# Side chains at the interface of a PilT minibinder

The target was the twitching motility protein PilT from Burkholderiales.

Target sequence: MTMILADTSVWVAHFRKSNPLFISLLTNDRILCHPLVLIELACGSPPSPRLRTISDVKRLQQATVATTEETLQFIEAHKLYESGCGAIDVSLLASTLLSENALIWTFDKHLESLASLLGISYNQQLH

Starting minibinder: MNPFLYRVFRKLGRLVAGHPKAKRMYDAKAEEILRLIEAGTPEDDRKADEILVRLRARVIEELAREE

This is the structural model for those sequences.
């Protein structure tokens, strides 16, 4: 069963306007939580009560998190330096590759294009 | 040897266990991937990474089709 690492943009969009596909994935236990995504959500304005929302996201299945050294090796291997990618984005991409049967879902066009080049982008055409 | 590539390689090997078609896909590339990772030059790592990323994408597609 394919697992989906949703980045912050997907979560924030869902909090703003409920997404039926995202609800379906959540209901079927197909969404992975990454600590950096959780932290980004905590820095923003999650739905009230805020601590309940953060706790709920934290209880989801966890992505395999790339270490700093693994992420540095990943950056060099894919020449992601000077790419416009932030530290969180590259960490999510590396972590997706290390998570079994995982794809990443994002609404950020740049991150999505990098994920597509790596063969890890989730889209509705992948049944 | 690049530890990231090796870890991705090992994780994929575990994923295909018990899935005969996906395992055959993995086994067809495993020796080449491992040889390149063990050689460890930047060019060999790049080749291993490219093969491994493509293989992983095809394995995930195959496992999704088997559902």

All structures and binding changes described here were computed from predicted interfaces, and none was measured.

## Helices 1 and 3 of the binder

In the P3Q variant, predicted recognition of the target improved over the starting design. Pro3, at the start of the binder's first helix, had rested against the target's Gln73, whereas the glutamine only grazed it. The contacts did not explain the gain, but P3Q became part of the parent sequence, the design on which subsequent variants were built.

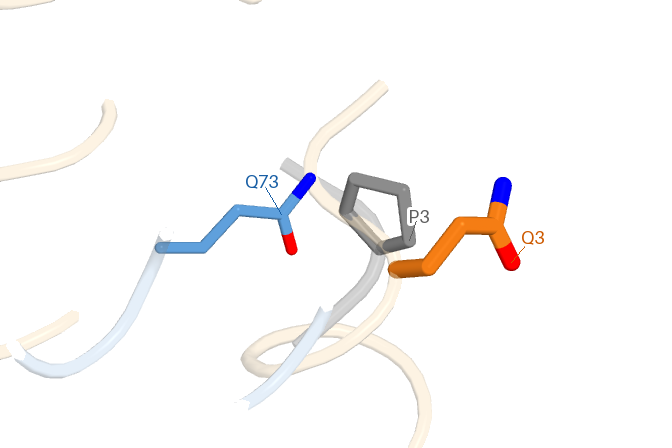
P3Q beside the target's Gln73, with the old side chain in gray, the new one in orange and the target in blue. Each close-up shows one of several predicted models, with close polar atoms joined by dashes; the text follows the consensus of the predictions, so the two can differ.

The V8N/R14K/R56V variant was predicted to bind far less tightly than the parent sequence, and it could not be placed reliably on the target. In the parent, Val8 lay against the target's Leu97 and Leu98, while Arg14 only brushed its Glu100. The binder's Arg56 leaned on target Leu97 and hydrogen-bonded to the backbone of Thr96, Leu97, Ser99 and Ala102. Making a hydrophobic contact polar and removing those bonds could both have hurt, though the substitutions were not separated here.

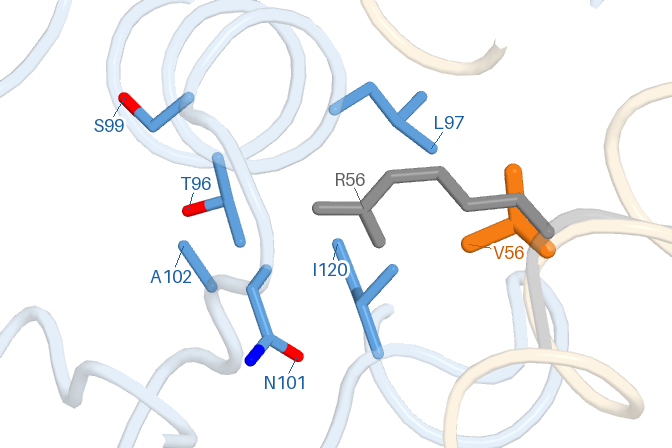
R56V laid onto the earlier design's pose, with target residues Thr96, Leu97, Ser99, Asn101, Ala102 and Ile120.

R46Q in the binder left modelled binding about as it was. Arg46, on helix 3, had touched the target's Lys79, placing like charges close together. Glutamine removed that pairing but also most of the contact, so the effects may have cancelled. The parent sequence stayed unchanged.

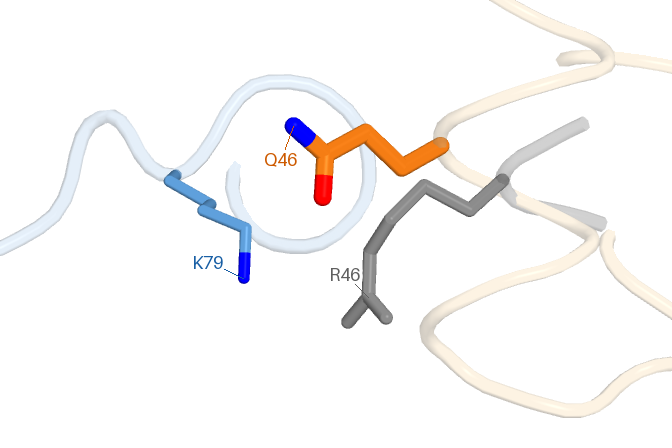
R46Q next to the target's Lys79.

Versus the parent sequence, R56M was predicted to bind far worse. Methionine touched the target's His78 and Leu97, but it could not donate arginine's hydrogen bonds. The binder shifted: its Asn2 and Lys11 bonded to the target backbone and its Leu5 met target Ala77, while Val8 left target Leu98 and Asp49 lost its bond to target His78. This single substitution suggested that Arg56 anchored the pose.

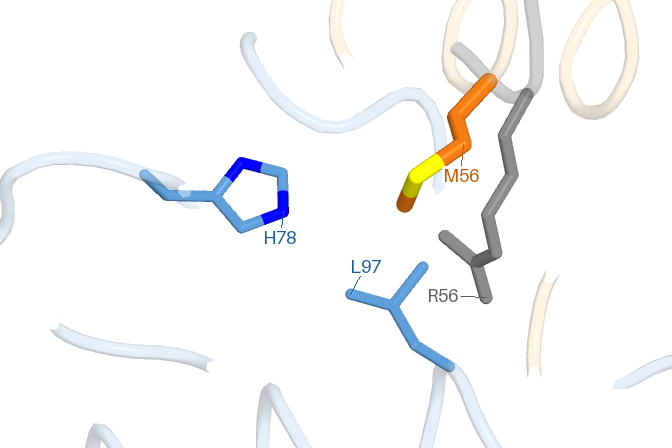
R56M with the target's His78 and Leu97, the old binder laid onto the new pose.

## The target's N-terminus and the loops around Asn101 and Gly119

R46Q/I60V/E61A seemed to hurt predicted binding. The binder's Ile60 had reached both Asn101 and Leu103 of the target, and the shorter valine kept only Leu103. Binder Leu15 also lost touch with target Glu100. Since R46Q alone had been neutral and position 61 made no lasting contact, I60V was the likeliest cause, although it was not tested alone.

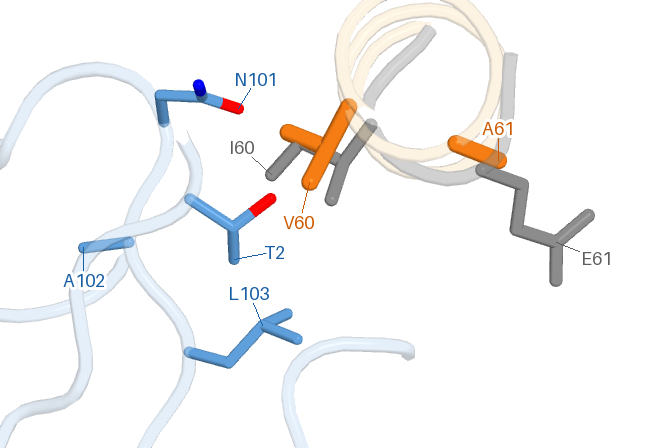
I60V and E61A with target residues Thr2, Asn101, Ala102 and Leu103.

As a variant of the parent sequence, E67H was a weaker binder in the prediction. Glu67, the binder's C-terminal residue, had sat against the target's Met1, which histidine hardly reached. The reduced contact or the loss of negative charge may have mattered.

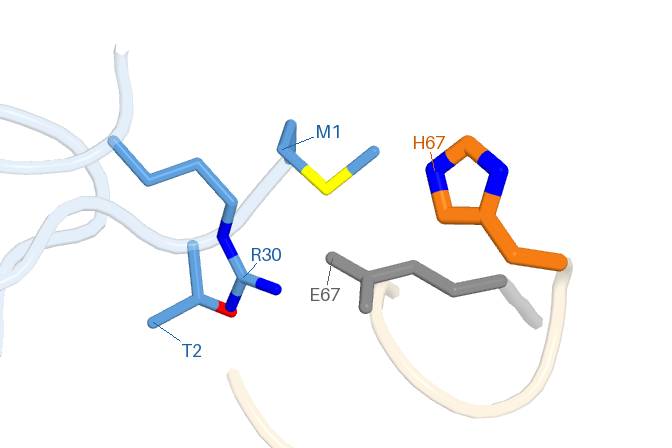
E67H near the target's Met1, Thr2 and Arg30.

With L15F, computed recognition of the target was far poorer than in the parent sequence. On helix 1, leucine and phenylalanine both lay against the target's Glu100 and Asn101, so the contacts offered no explanation. Perhaps the larger, rigid ring fitted this loop less comfortably.

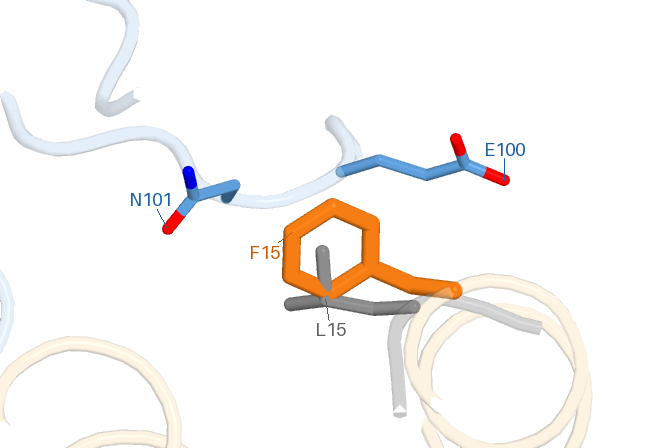
L15F beside the target's Glu100 and Asn101.

The R56L variant was expected to bind much less tightly than the parent sequence, and no dependable bound arrangement emerged. Like valine and methionine, leucine offered hydrophobic surface but no side-chain hydrogen-bond donor. Together, these variants suggested that the target backbone from Thr96 to Ala102 needed the reach and polar tip of arginine.

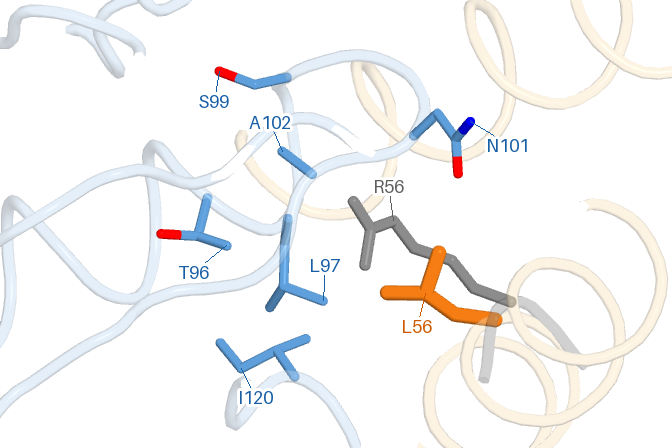
R56L laid onto the earlier design's pose, among target residues Thr96, Leu97, Ser99, Asn101, Ala102 and Ile120.

A57N in the binder greatly weakened predicted binding and left its placement uncertain. Ala57 had nestled against the target's Gly119. Glycine lets a neighbouring helix approach closely, so there was probably little room for a larger, polar side chain.

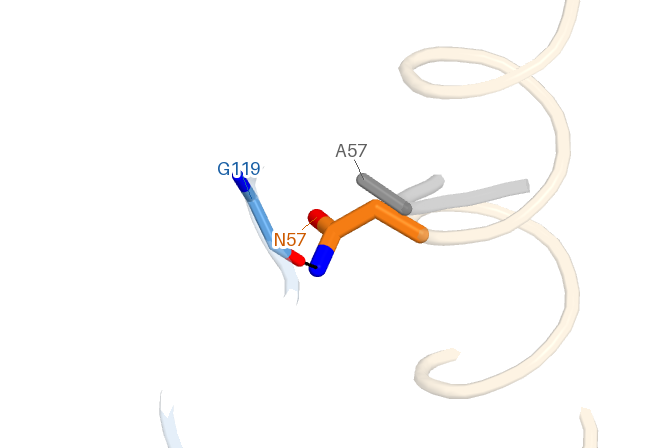
A57N opposite the target's Gly119.

Compared with the parent sequence, E67F bound far worse in the model. Phenylalanine lost the contact with target Met1 and found no steady replacement, and a new salt bridge between binder Arg14 and target Glu100 did not compensate. As with histidine, a ring appeared to suit this chain end less well than glutamate.

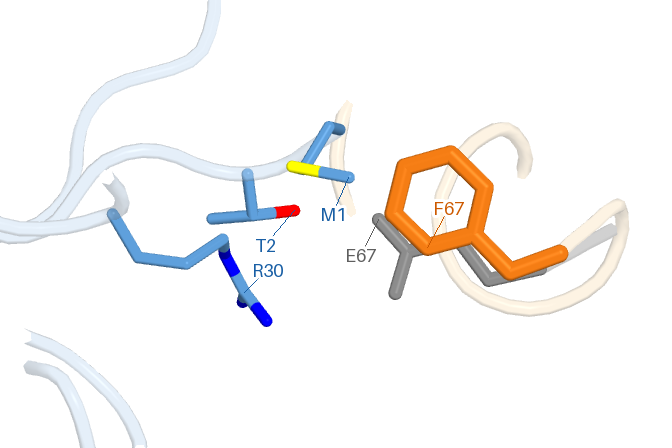
E67F with the target's Met1, Thr2 and Arg30.

## From the target's Glu70 to Lys79, and across to Gly119

N2S/R7M/L15N appeared to hurt predicted binding severely, yielding no trustworthy pose. In the parent, Arg7 formed a salt bridge with the target's Glu70 and lay along its Leu98. Binder Asn2 touched target Gln73, and binder Leu15 met target Glu100 and Asn101. Methionine could not preserve the salt bridge, a plausible cost, but any of the substitutions could have contributed.

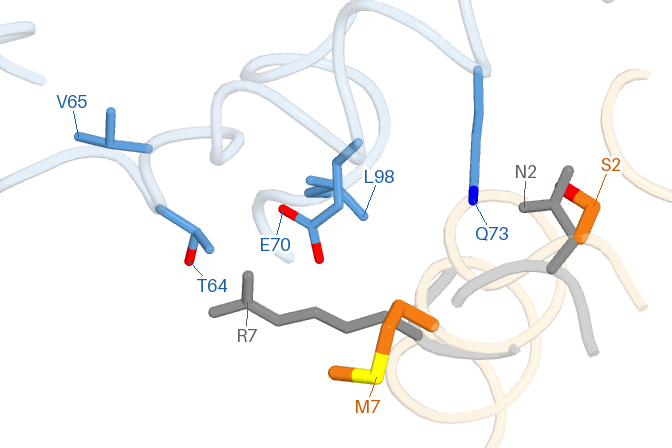
R7M and N2S with target residues Thr64, Val65, Glu70, Gln73 and Leu98.

Y6L/A39R/R46Q was a stronger predicted binder than the parent sequence, and all three substitutions were carried forward. Gln46 again removed a positive charge near the target's Lys79, while binder positions 6 and 39 had no persistent target contact before or after. R46Q alone had made no clear difference, so the contacts left this gain unexplained.

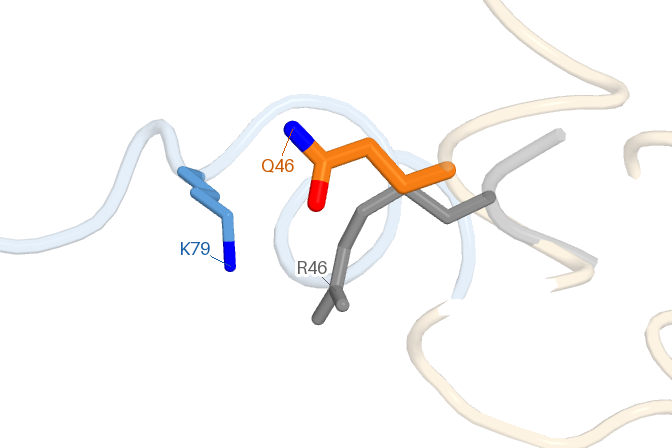
The R46Q substitution of Y6L/A39R/R46Q, beside the target's Lys79.

In the A57M variant, modelled recognition was poorer than in the new parent sequence. Ala57 only skimmed the target's Gly119 in that parent, and methionine made fuller contact without benefit. Both methionine and asparagine had now fared worse than alanine, pointing to a preference for a small residue.

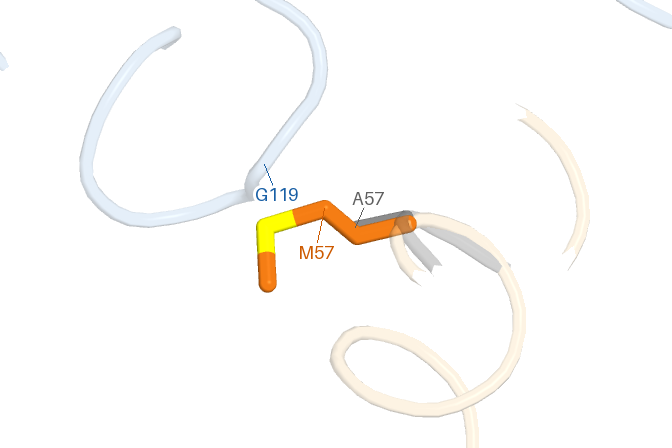
A57M facing the target's Gly119.

The D49A variant was predicted to bind far more tightly than the parent sequence. Asp49, on helix 3, had touched and hydrogen-bonded to the target's His78. Alanine gave up the bond and fitted against both Ala77 and His78. Elsewhere, binder Asn2 gained a hydrogen bond to the backbone of target Gln73, while binder Leu5 and Lys11 reached target Ala77 and Leu98, respectively.

Stripping water from a carboxylate is costly, and aspartate's hydrogen bond may not have repaid that cost. The small, helix-friendly alanine may also have let the binder settle closer. D49A joined the parent sequence.

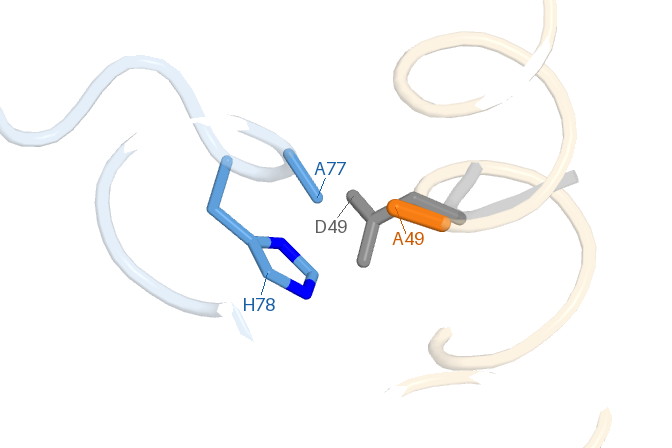
D49A beside the target's Ala77 and His78.

## The hydrophobic surfaces around target Leu103 and Phe74

Versus the updated parent sequence, I60K was computed to bind worse. Lysine traded isoleucine's packing against target Asn101 and Leu103 for a hydrogen bond to Asn101. Binder Arg7 gained contact with target Glu70, and binder Arg56 bonded to the backbone of target Gly119. However, the binder's Val8 came away from target Leu97 and Leu98, and its Leu15 from Asn101. The new interactions apparently did not make up for the lost packing.

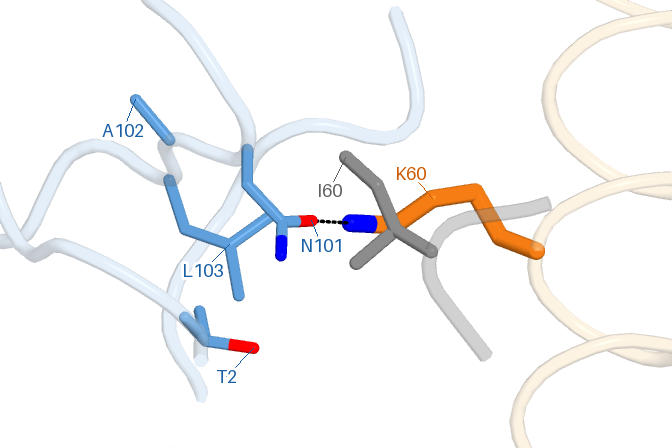
I60K with target residues Thr2, Asn101, Ala102 and Leu103.

F4I seemed to reduce predicted binding. The binder's Phe4 had lain among the target's Glu70, Phe74, Ala94, Leu97 and Leu98, with its backbone hydrogen-bonded to Gln73. Isoleucine kept most of these neighbours but lost Leu97 and the hydrogen bond, and binder Asn2 also lost its bond to Gln73. New contacts from binder Arg7 to target Glu70 and from binder Gln46 to the backbone of target Glu76 were not enough. The aromatic ring probably filled this patch better than the smaller, branched side chain.

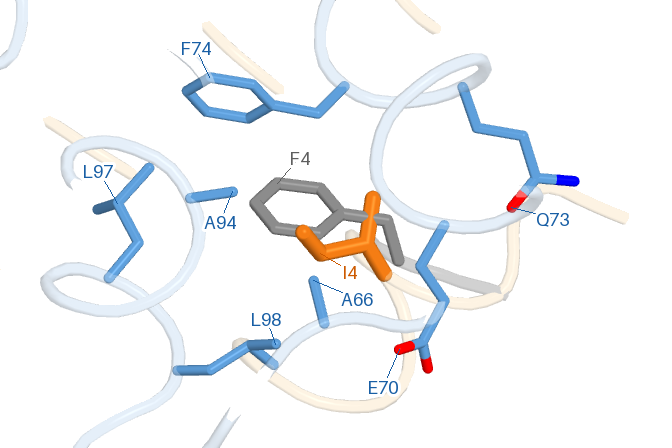
F4I among target residues Ala66, Glu70, Gln73, Phe74, Ala94, Leu97 and Leu98.

## The whole interface

The best design carried P3Q/Y6L/A39R/R46Q/D49A. Its interface was modelled with confidence, and it was predicted to bind far better than the starting design.

Final sequence: MNQFLLRVFRKLGRLVAGHPKAKRMYDAKAEEILRLIERGTPEDDQKAAEILVRLRARVIEELAREE

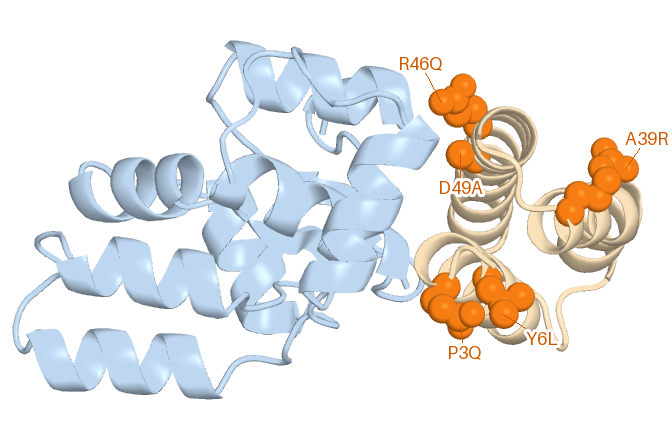
The final complex, with the target in pale blue, the binder in pale orange and side chains that differ from the start as orange spheres.

Against PilT, the predictions favored an aromatic Phe4 in the hydrophobic patch around target Phe74, Leu97 and Leu98, together with Arg56 donating hydrogen bonds to the target backbone at Thr96, Ser99 and Ala102. The binder's Val8 and Val53 added hydrophobic packing, and its Arg7 paired with target Glu70, although none of these was varied alone.

Around that core, the predictions favored small alanines at binder positions 49 and 57, and aliphatic Leu15 and Ile60 beside the target's Asn101. They also preferred glutamine to proline at position 3, and glutamate to either ring tried at 67, though Glu67 was not among the final contacts. They argued against hydrophobic replacements for Arg56, extra bulk at 15 or 57, aspartate at 49 and lysine at 60, even where such a charged side chain offered a hydrogen bond.